Engineer: The target is a carrier domain-containing protein from Actinomycetes.

Target sequence: MTAPEAQVDTELRPRVVEAMTEVIARLSERDGPVTEDMDMADELGLSSSLGLELLLEVEERLGVQIDVENMRTDELRTVGQLATFIASHCRPW

Starting nanobody, numbered sequentially along the chain: EVQLVESGGGLVQPGGSLTLSCAASGFTISDFVLAWYRQAPGKKRELVAYIRSSGSPNYMKSVKGRFTISRDNAKNSVYLQMNSLRAEDTAVYYCAAFRLPGLLAYWGQGTLVTVSS

This is the structural model for those sequences.
């Protein structure tokens, strides 16, 4: 393991949340808003395959590469939790 | 330690075939969606194909009919059979394993496929 403990980029995080909510709304075909507190699987109905598509779309929209080697925690259940992870574990494209 | 290790990449002529393999260690693939991604120089990483834990595959339009994804849970491995290869298939191919809830994702280091005369 070579990744140091990372700090959340507070300027990036709002952009991540915006991108995630827009992509999730499209992928889930929901009528209602997507909020940070929502569980991606249980409340938003995202499948594991759609989760992979979400990550790639966020990378594309924001011009970042997410450090996926550190996505081994089962604590990334909500939109906000994933947004915090992304804002602390990525680098410019 | 969790690892996904790709193999089978190499140089192949247009119209040729290759089989990519991805062996998982440190975890059992049974509950995971397994995917192949690729990234060509100067381009974004793109999804190529994925296969659900049920064994149901899905393919992006650019490779449908030419590529076949399969999984072997007993060997803890996923495969990508690539036929009718073209120059635009040249890329580093990455194996990935993904599971919700909890967004558990593992990625391999990649294997290079070059399609050139």
């Amino acid at each position: 393991m070579t990744a140091p403990e990372a700090q959340v980029d507070t300027e990036l995080r709002p952009r991540v949340v915006e991108a995630m909510t827009e992509v999730i709304a499209r992928l889930s075909e929901r009528d209602g808003p997507v909020t940070e507190d929502m569980d991606m699987a249980d409340e938003l109905g995202l499948s594991s395959s759609l989760g992979l598509e979400l990550l790639l779309e966020v990378e594309e929209r924001l011009g970042v590469q997410i450090d996926v080697e550190n996505m081994r925690t089962d604590e990334l259940r909500t939109v906000g939790q994933l947004a915090t992870f992304i804002a602390s574990h990525c680098r410019p494209w | 330690e969790v690892q996904l290790v790709e193999s089978g990449g190499g140089l192949v002529q247009p119209g040729g075939s290759l089989t990519l393999s991805c062996a998982a260690s440190g975890f059992t693939i049974s509950d995971f969606v397994l995917a192949w991604y690729r990234q060509a120089p100067g381009k974004k990483r793109e999804l190529v194909a994925y296969i659900r834990s049920s064994g149901s595959p899905n393919y992006m339009k650019s490779v449908k009919g030419r590529f076949t994804i399969s999984r072997d849970n007993a060997k803890n491995s996923v495969y990508l059979q690539m036929n009718s290869l073209r120059a635009e298939d040249t890329a580093v191919y990455y194996c990935a394993a993904f599971r919700l809830p909890g967004l558990l994702a593992y990625w391999g280091q990649g294997t290079l496929v070059t399609v050139s005369s």

All structures and binding effects here are computed and would need confirming by experiment.

The first step is Tyr50Thr+Phe98Ser. The binder's Tyr50, in CDR2, rests against target Ser49, and its Phe98, in CDR3, against target Leu52. Tell me what the pair does to affinity.

Analyst: It lowers predicted affinity sharply, and the binder can no longer be placed reliably. Both swaps trade an aromatic ring for a small polar group, probably leaving the target's helix less covered.

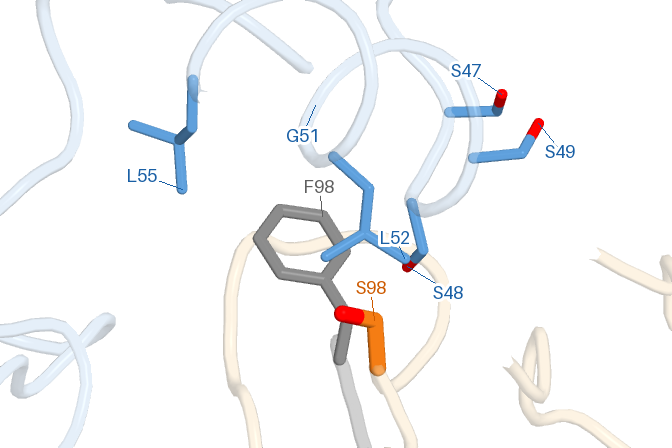
Phe98Ser is shown near target Ser48, Leu52 and Leu55, with the old side chain gray, the new one orange and target residues blue. Each close-up shows one of several predicted models, with close polar atoms joined by dashes; some don't hold up in repeat predictions, and the text doesn't count them.

Engineer: Binder Leu100, in CDR3, lies along target Leu46, Ser47 and Ser48, with a backbone hydrogen bond to Ser48. Does Tyr50His+Leu100Tyr, which also changes the ring beside target Ser49, weaken the interaction?

Analyst: Yes, the predicted interaction weakens. No dependable bound structure emerges, so I can't say whether the smaller histidine or the bulkier tyrosine is responsible.

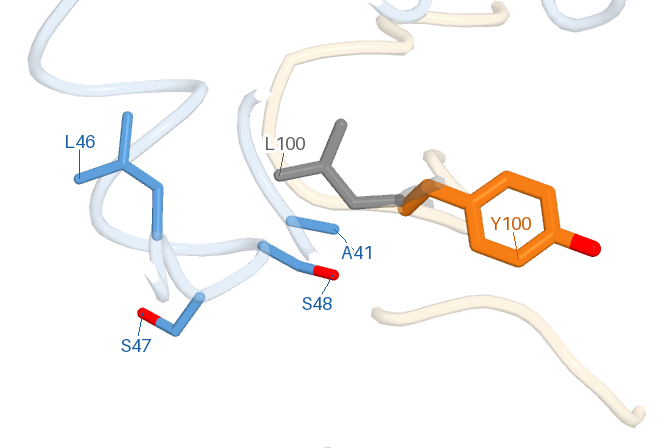
Leu100Tyr is shown with target Ala41, Leu46, Ser47 and Ser48.

Engineer: In the binder's CDR3, Arg99 grazes target Ser48, and Pro101 grazes target Ala41 and Arg77. Does Arg99Thr+Pro101Lys hurt binding?

Analyst: Yes, it is predicted to hurt, and the binder's placement becomes uncertain. Such light contacts don't explain the loss.

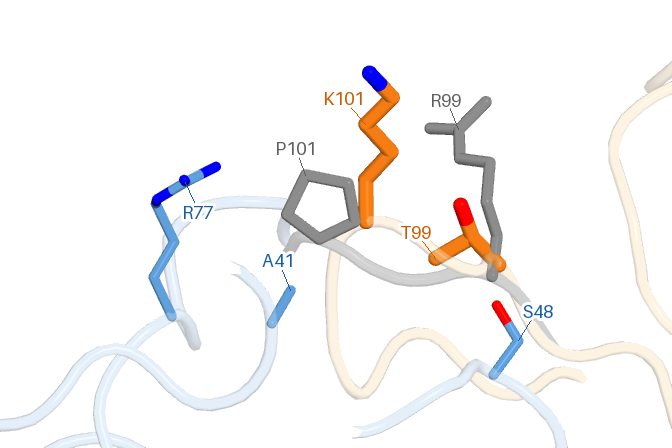
Arg99Thr+Pro101Lys is laid onto the parent's pose, near target Ala41, Ser48 and Arg77.

Engineer: Ser56Asp+Pro101Gly changes the same proline along with a CDR2 serine that has no lasting contact with the target. What happens to affinity?

Analyst: Computed affinity falls, with no trustworthy pose to inspect. Either the added charge or a looser loop could contribute.

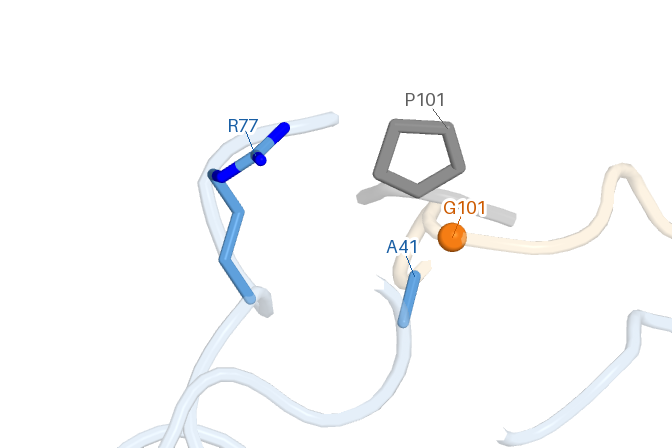
Pro101Gly is laid onto the parent's pose, beside target Ala41 and Arg77.

Engineer: Does Pro101Gln alone, at that light contact with target Ala41 and Arg77, weaken the interaction?

Analyst: Yes, the modelled interaction is weaker, and its geometry is unclear. Proline restricts the backbone, so it may help shape this version of CDR3 while touching little.

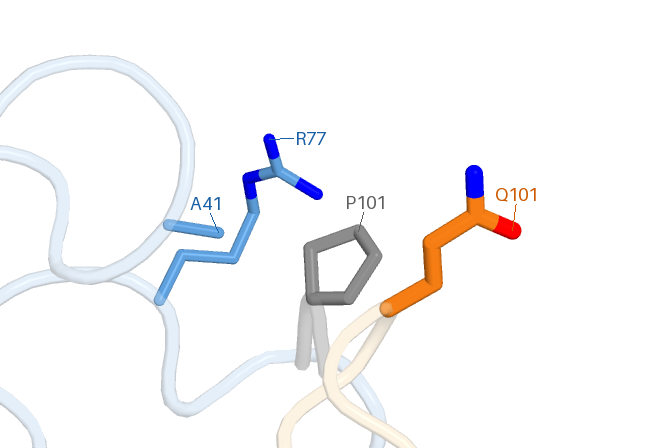
Pro101Gln is overlaid on the parent's pose, with target Ala41 and Arg77.

Engineer: Binder Val33, in CDR1, sits against target Ser48 and Ser49, and binder Tyr50 also meets that Ser49. Does Val33Gln+Tyr50Gln hurt binding?

Analyst: Yes, predicted binding suffers, and no convincing complex forms. Glutamine can hydrogen bond to serine, but its flexible chain may fit here less well than a compact valine or a flat ring.

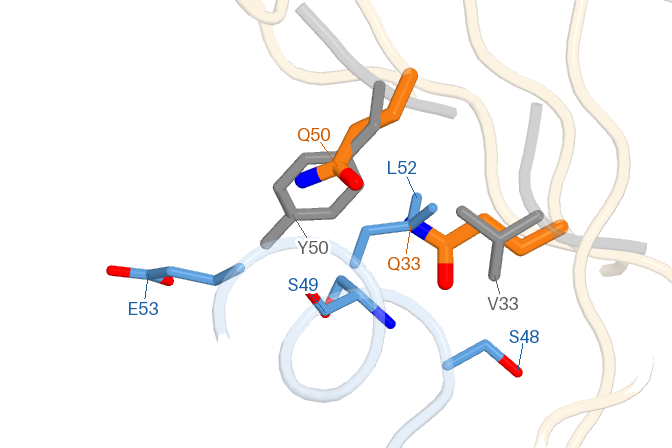
Val33Gln+Tyr50Gln is shown with target Ser48, Ser49, Leu52 and Glu53.

Engineer: Binder Leu103, in CDR3, nestles among target Met71, Leu76 and Leu82. Tell me what Leu103Phe does to affinity.

Analyst: It raises predicted affinity, and this variant becomes the parent sequence. Phenylalanine keeps those neighbors and also reaches target Met40, Gly51 and Leu55. The larger ring probably fills a hydrophobic pocket that leucine only partly occupies.

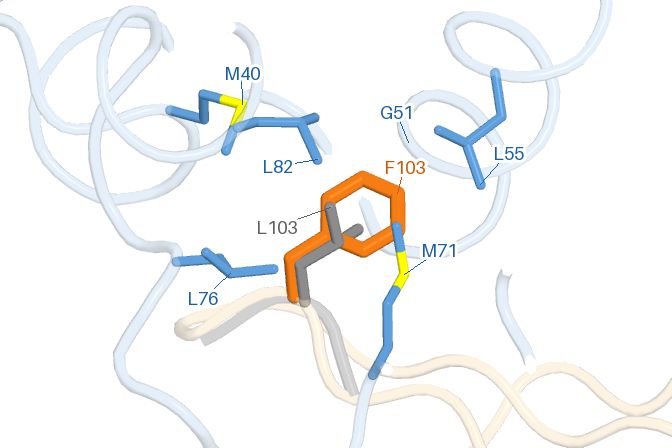
Leu103Phe is shown among target Met40, Gly51, Leu55, Met71, Leu76 and Leu82.

Engineer: In this parent sequence, binder Tyr50 touches target Ser49 and Leu52 and hydrogen bonds to Glu53, while binder Pro101 leans on target Arg77. Does Tyr50Arg+Pro101Ser weaken the interaction?

Analyst: Yes, greatly, in the prediction, and the binder has no clear placement. Arginine could in principle pair with target Glu53, but that apparently doesn't make up for losing the ring, the proline or both.

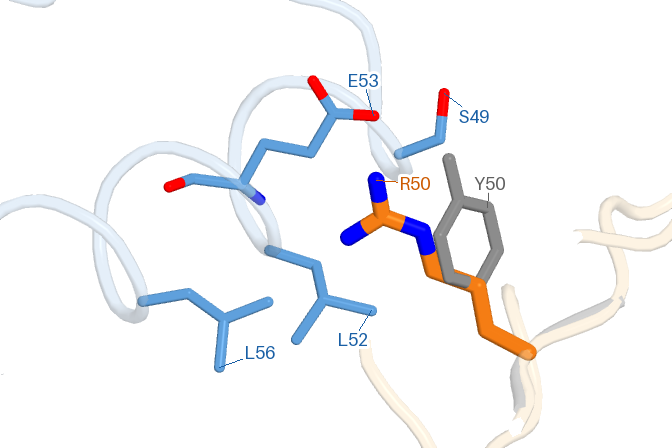
Tyr50Arg is laid onto the parent's pose, near target Ser49, Leu52, Glu53 and Leu56.

Engineer: Arg99Glu reverses the charge of a binder residue that only brushes target Ser48. Does it hurt binding?

Analyst: No, predicted binding is essentially unchanged, and the parent sequence keeps arginine. The pose shifts, bringing binder Glu99 against target Ser48. Binder Asp31 gains a backbone hydrogen bond to target Ser49, which binder Phe32 now touches too. Binder Val33 trades both serines for target Leu52, and binder Lys44 leaves target Trp93. The gains and losses seem to cancel.

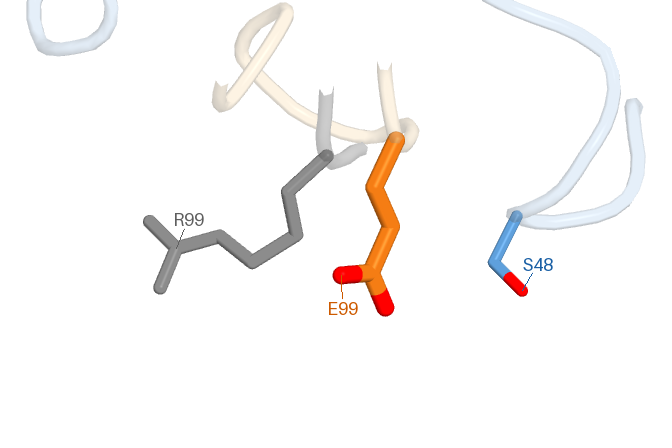
Arg99Glu is shown beside target Ser48.

Engineer: Tyr50Val+Leu104Trp replaces the tyrosine bonded to target Glu53 and a CDR3 leucine lying against target Arg72 and Thr73. What does it do to affinity?

Analyst: It lowers the computed affinity and leaves the contacts uncertain. Valine cannot supply the tyrosine's hydrogen bond, and tryptophan may crowd the target's strand, but their effects can't be separated.

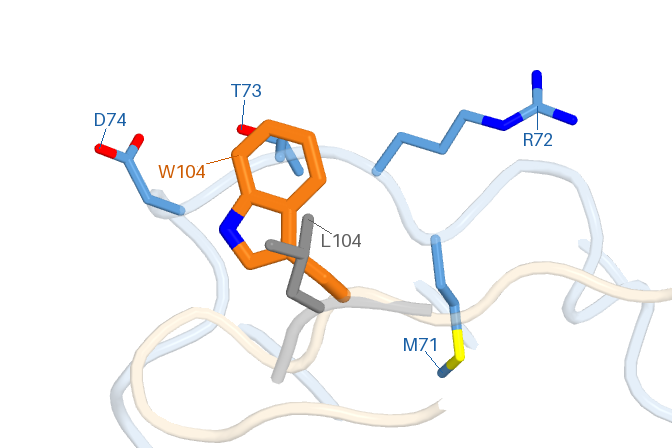
Leu104Trp is shown with target Met71, Arg72, Thr73 and Asp74.

Engineer: Tyr50Phe+Arg99Leu changes that same tyrosine and the arginine at the edge of target Ser48. Does the interaction weaken?

Analyst: Yes, it is predicted to weaken severely, with no reliable pose. Phenylalanine keeps the ring but lacks the hydroxyl, which suggests that the bond to target Glu53 matters. The leucine may share the blame.

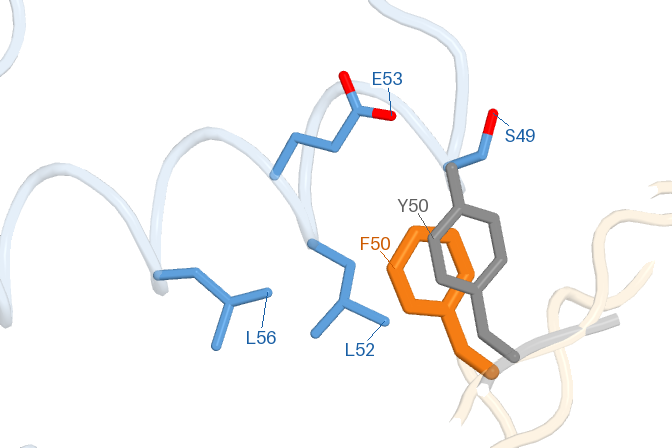
Tyr50Phe is shown with target Ser49, Leu52, Glu53 and Leu56.

Engineer: Binder Phe98 covers target Leu52. Binder Leu100 contacts target Ala41 and Leu46 through Ser48, still with its backbone bond to Ser48. Does Phe98Val+Leu100Ile hurt binding?

Analyst: Yes, expected binding drops a long way, and the complex is poorly defined. Both replacements are hydrophobic, so shape probably matters: valine has less reach, and both branch close to the backbone.

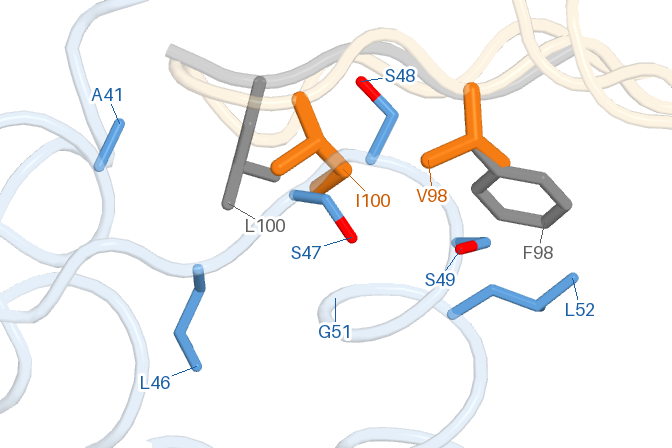
Phe98Val+Leu100Ile is overlaid on the parent's pose, near target Ala41, Leu46, Ser48 and Leu52.

Engineer: In CDR3, binder Gly102 skims target Thr73 through Arg77, and binder Ala105 touches target Met71. Tell me what Gly102Pro+Ala105Phe does to affinity.

Analyst: It raises predicted affinity, and both swaps enter the parent sequence. Binder Phe105 settles against target Leu52, Leu55 and Val68, and its backbone hydrogen bonds to that of Met71. Binder Pro102 only grazes target Thr73 and Asp74. Elsewhere, binder Arg45, Leu100 and Pro101 gain contact with target Gln65, Met40 and Ala41, respectively. The ring plausibly buries hydrophobic surface beyond alanine's reach, though proline may also help by stiffening the loop.

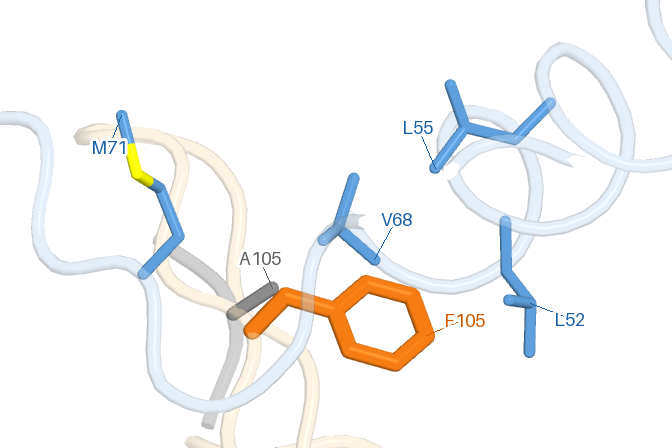
Ala105Phe is shown among target Leu52, Leu55, Val68 and Met71.

Engineer: Binder Phe98 now rests on target Ser48, Gly51 and Leu52, and binder Tyr106, in CDR3, just reaches target Arg72. Does Phe98Tyr+Tyr106Arg weaken the interaction?

Analyst: Yes, the modelled interaction weakens. Binder Tyr98 keeps those neighbors and adds target Leu55, but binder Phe105 loses that same leucine, and binder Arg106 finds no steady partner. The added hydroxyl may sit poorly in a nonpolar spot, or the ring at 106 may be missed.

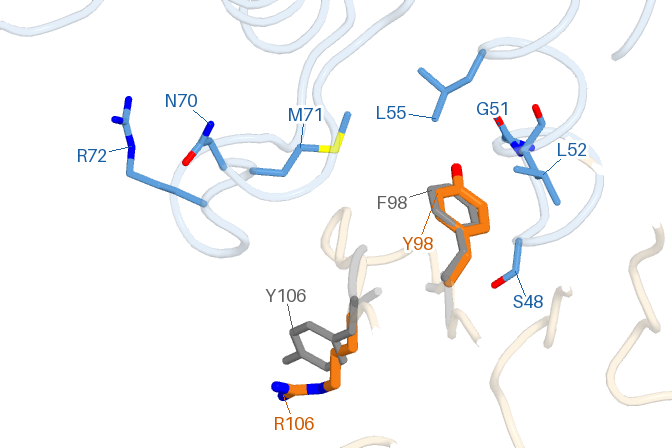
Phe98Tyr+Tyr106Arg is shown with target Ser48, Gly51, Leu52, Leu55 and Asn70 through Arg72.

Engineer: Binder Val33 still meets target Ser48 and Ser49, while binder Leu104 now only brushes target Met71 through Thr73. Does Val33Asn+Leu104Phe hurt binding?

Analyst: Yes, the predicted loss is large, with no credible bound arrangement. Polar asparagine may not reproduce valine's fit, and an aromatic ring at 104 may again be too bulky.

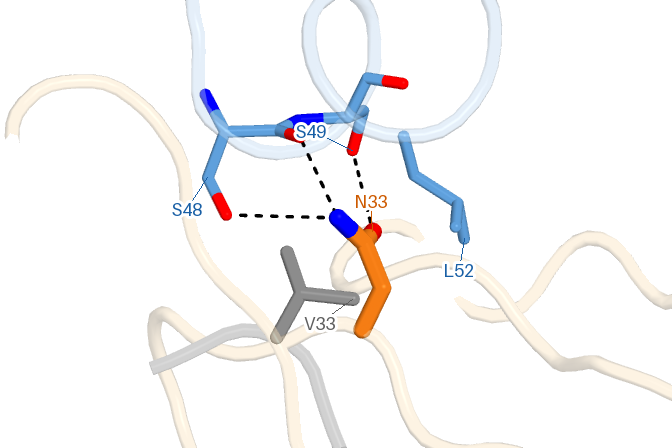
Val33Asn is shown beside target Ser48, Ser49 and Leu52.

Engineer: Binder Leu100 now touches target Met40 and Leu46, with its backbone bonded to Ser48, and binder Tyr106 skims target Arg72. What does Leu100Phe+Tyr106Trp do to affinity?

Analyst: It lowers it in the prediction. Binder Phe100 keeps those contacts and adds target Ala41, but Trp106 has no stable partner. Binder Arg45 loses target Gln65, and binder Phe105 loses target Leu55. The extra bulk may buy a local contact at the expense of the wider fit.

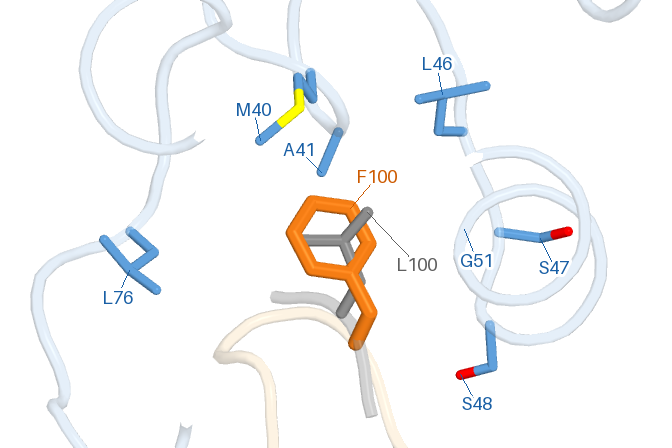
Leu100Phe is shown with target Met40, Ala41, Leu46, Ser48 and Leu76.

Engineer: Binder Asn58, in CDR2, has no consistent target contact, and binder Pro101 sits against target Ala41. Does Asn58Ser+Pro101Arg weaken the interaction?

Analyst: Yes, the computed interaction is far weaker. The binder adopts a different pose, with its Ser58 grazing target Val68. Its Arg101 forms salt bridges with target Glu57 and Glu60 but lies near the like charge of target Arg61. Those bridges probably can't replace the parent's fit.

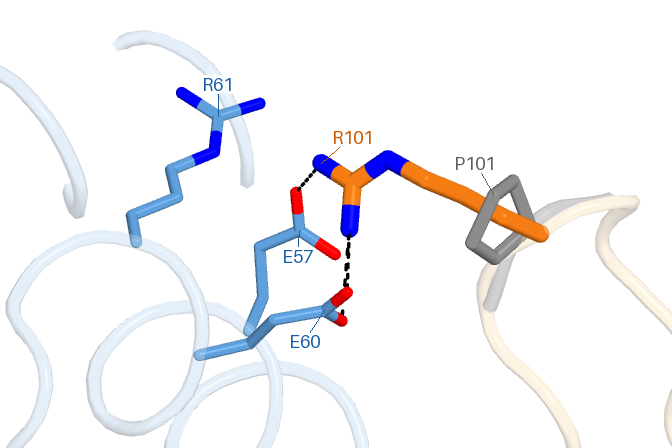
Pro101Arg is shown near target Glu57, Glu60 and Arg61, with the old binder laid onto the new pose.

Engineer: Val33Phe+Pro102Gln changes the valine on target Ser48 and Ser49 and the proline grazing target Thr73 and Asp74. Does it hurt binding?

Analyst: Yes, predicted binding is much worse, and the pose is unresolved. A ring may be too large so close to the target's helix, and glutamine may loosen CDR3.

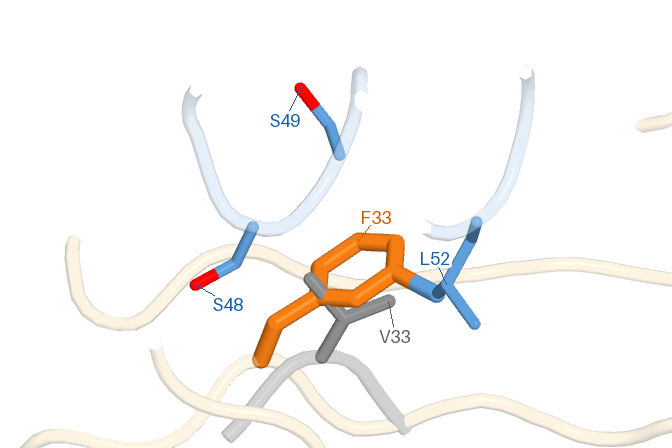
Val33Phe is shown beside target Ser48, Ser49 and Leu52.

Engineer: Pro101Gly+Leu104Ser replaces the proline on target Ala41 and the leucine skimming target Met71 through Thr73. Tell me what it does to affinity.

Analyst: It raises predicted affinity greatly, and both swaps are kept. Binder Gly101 has no steady contact, and Ser104 only brushes target Met71 and Arg72. However, binder Phe103 gains a backbone-to-backbone hydrogen bond with target Thr73, and binder Tyr106 meets target Asn70. Against that, binder Phe103 loses target Leu55, binder Trp107 loses target Glu69, and binder Arg99 nears the like charge of target Arg72.

The smaller residues may let CDR3 settle along the target's strand. Pro101Gly also appears in the losing pair with Ser56Asp, so its value may depend on its neighbors, and neither swap earns the credit alone.

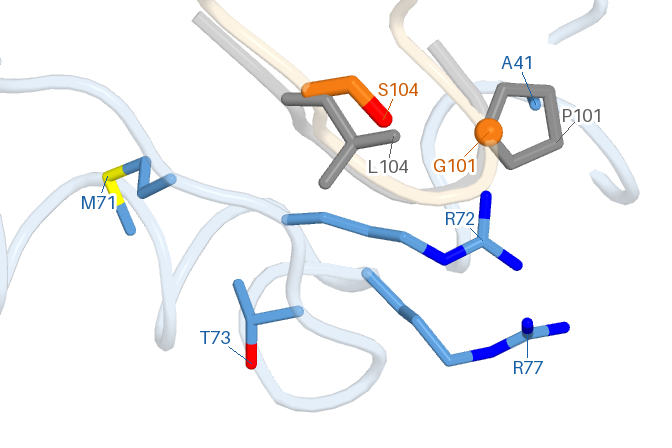
Pro101Gly+Leu104Ser is shown with target Ala41, Met71, Arg72, Thr73 and Arg77.

Engineer: Which variant ranks highest overall?

Analyst: That one, which carries Pro101Gly+Gly102Pro+Leu103Phe+Leu104Ser+Ala105Phe. Its interface is modelled with confidence, and it is predicted to bind far better than the start.

Its sequence: EVQLVESGGGLVQPGGSLTLSCAASGFTISDFVLAWYRQAPGKKRELVAYIRSSGSPNYMKSVKGRFTISRDNAKNSVYLQMNSLRAEDTAVYYCAAFRLGPFSFYWGQGTLVTVSS

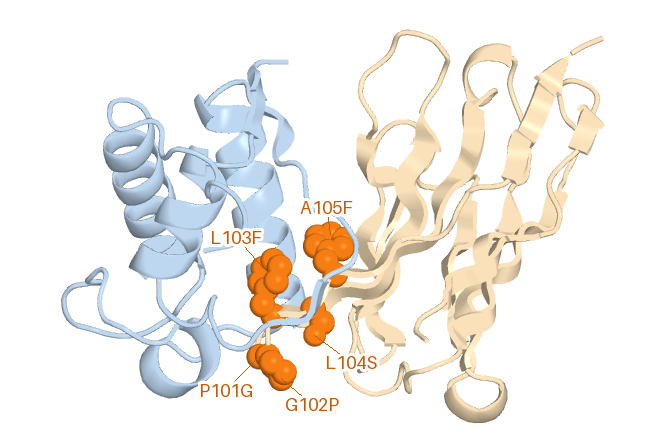
The whole final complex is shown with the target pale blue, the binder pale orange and side chains that differ from the start as orange spheres.

Engineer: What does this target want from a binder?

Analyst: The predictions favor a CDR3 that combines hydrophobic side chains with backbone hydrogen bonds. Binder Phe103 covers target Met71 and Leu76, and binder Phe105 covers target Leu52, Leu55 and Val68. Their backbones pair with target Thr73 and Met71, while the binder's framework Trp107 adds hydrogen bonds to target Val68 and Asn70. Around these rings, the favored combination is glycine at 101, proline at 102 and serine at 104, probably for loop shape.

Around the target's helix, they favor keeping binder Phe98 against target Gly51, Leu52 and Leu55, and binder Leu100 against target Met40 and Leu46, with its backbone bonded to Ser48. A compact valine at binder position 33 suits target Ser48 and Ser49, and tyrosine at 50 offers both a ring and a hydrogen bond to target Glu53.

They disfavor variants that replace those four binder residues, put aromatic rings at 104 or long polar side chains at 101, or exchange Tyr106 for arginine or tryptophan. Most of those warnings come from paired swaps, so they are less certain for any one position.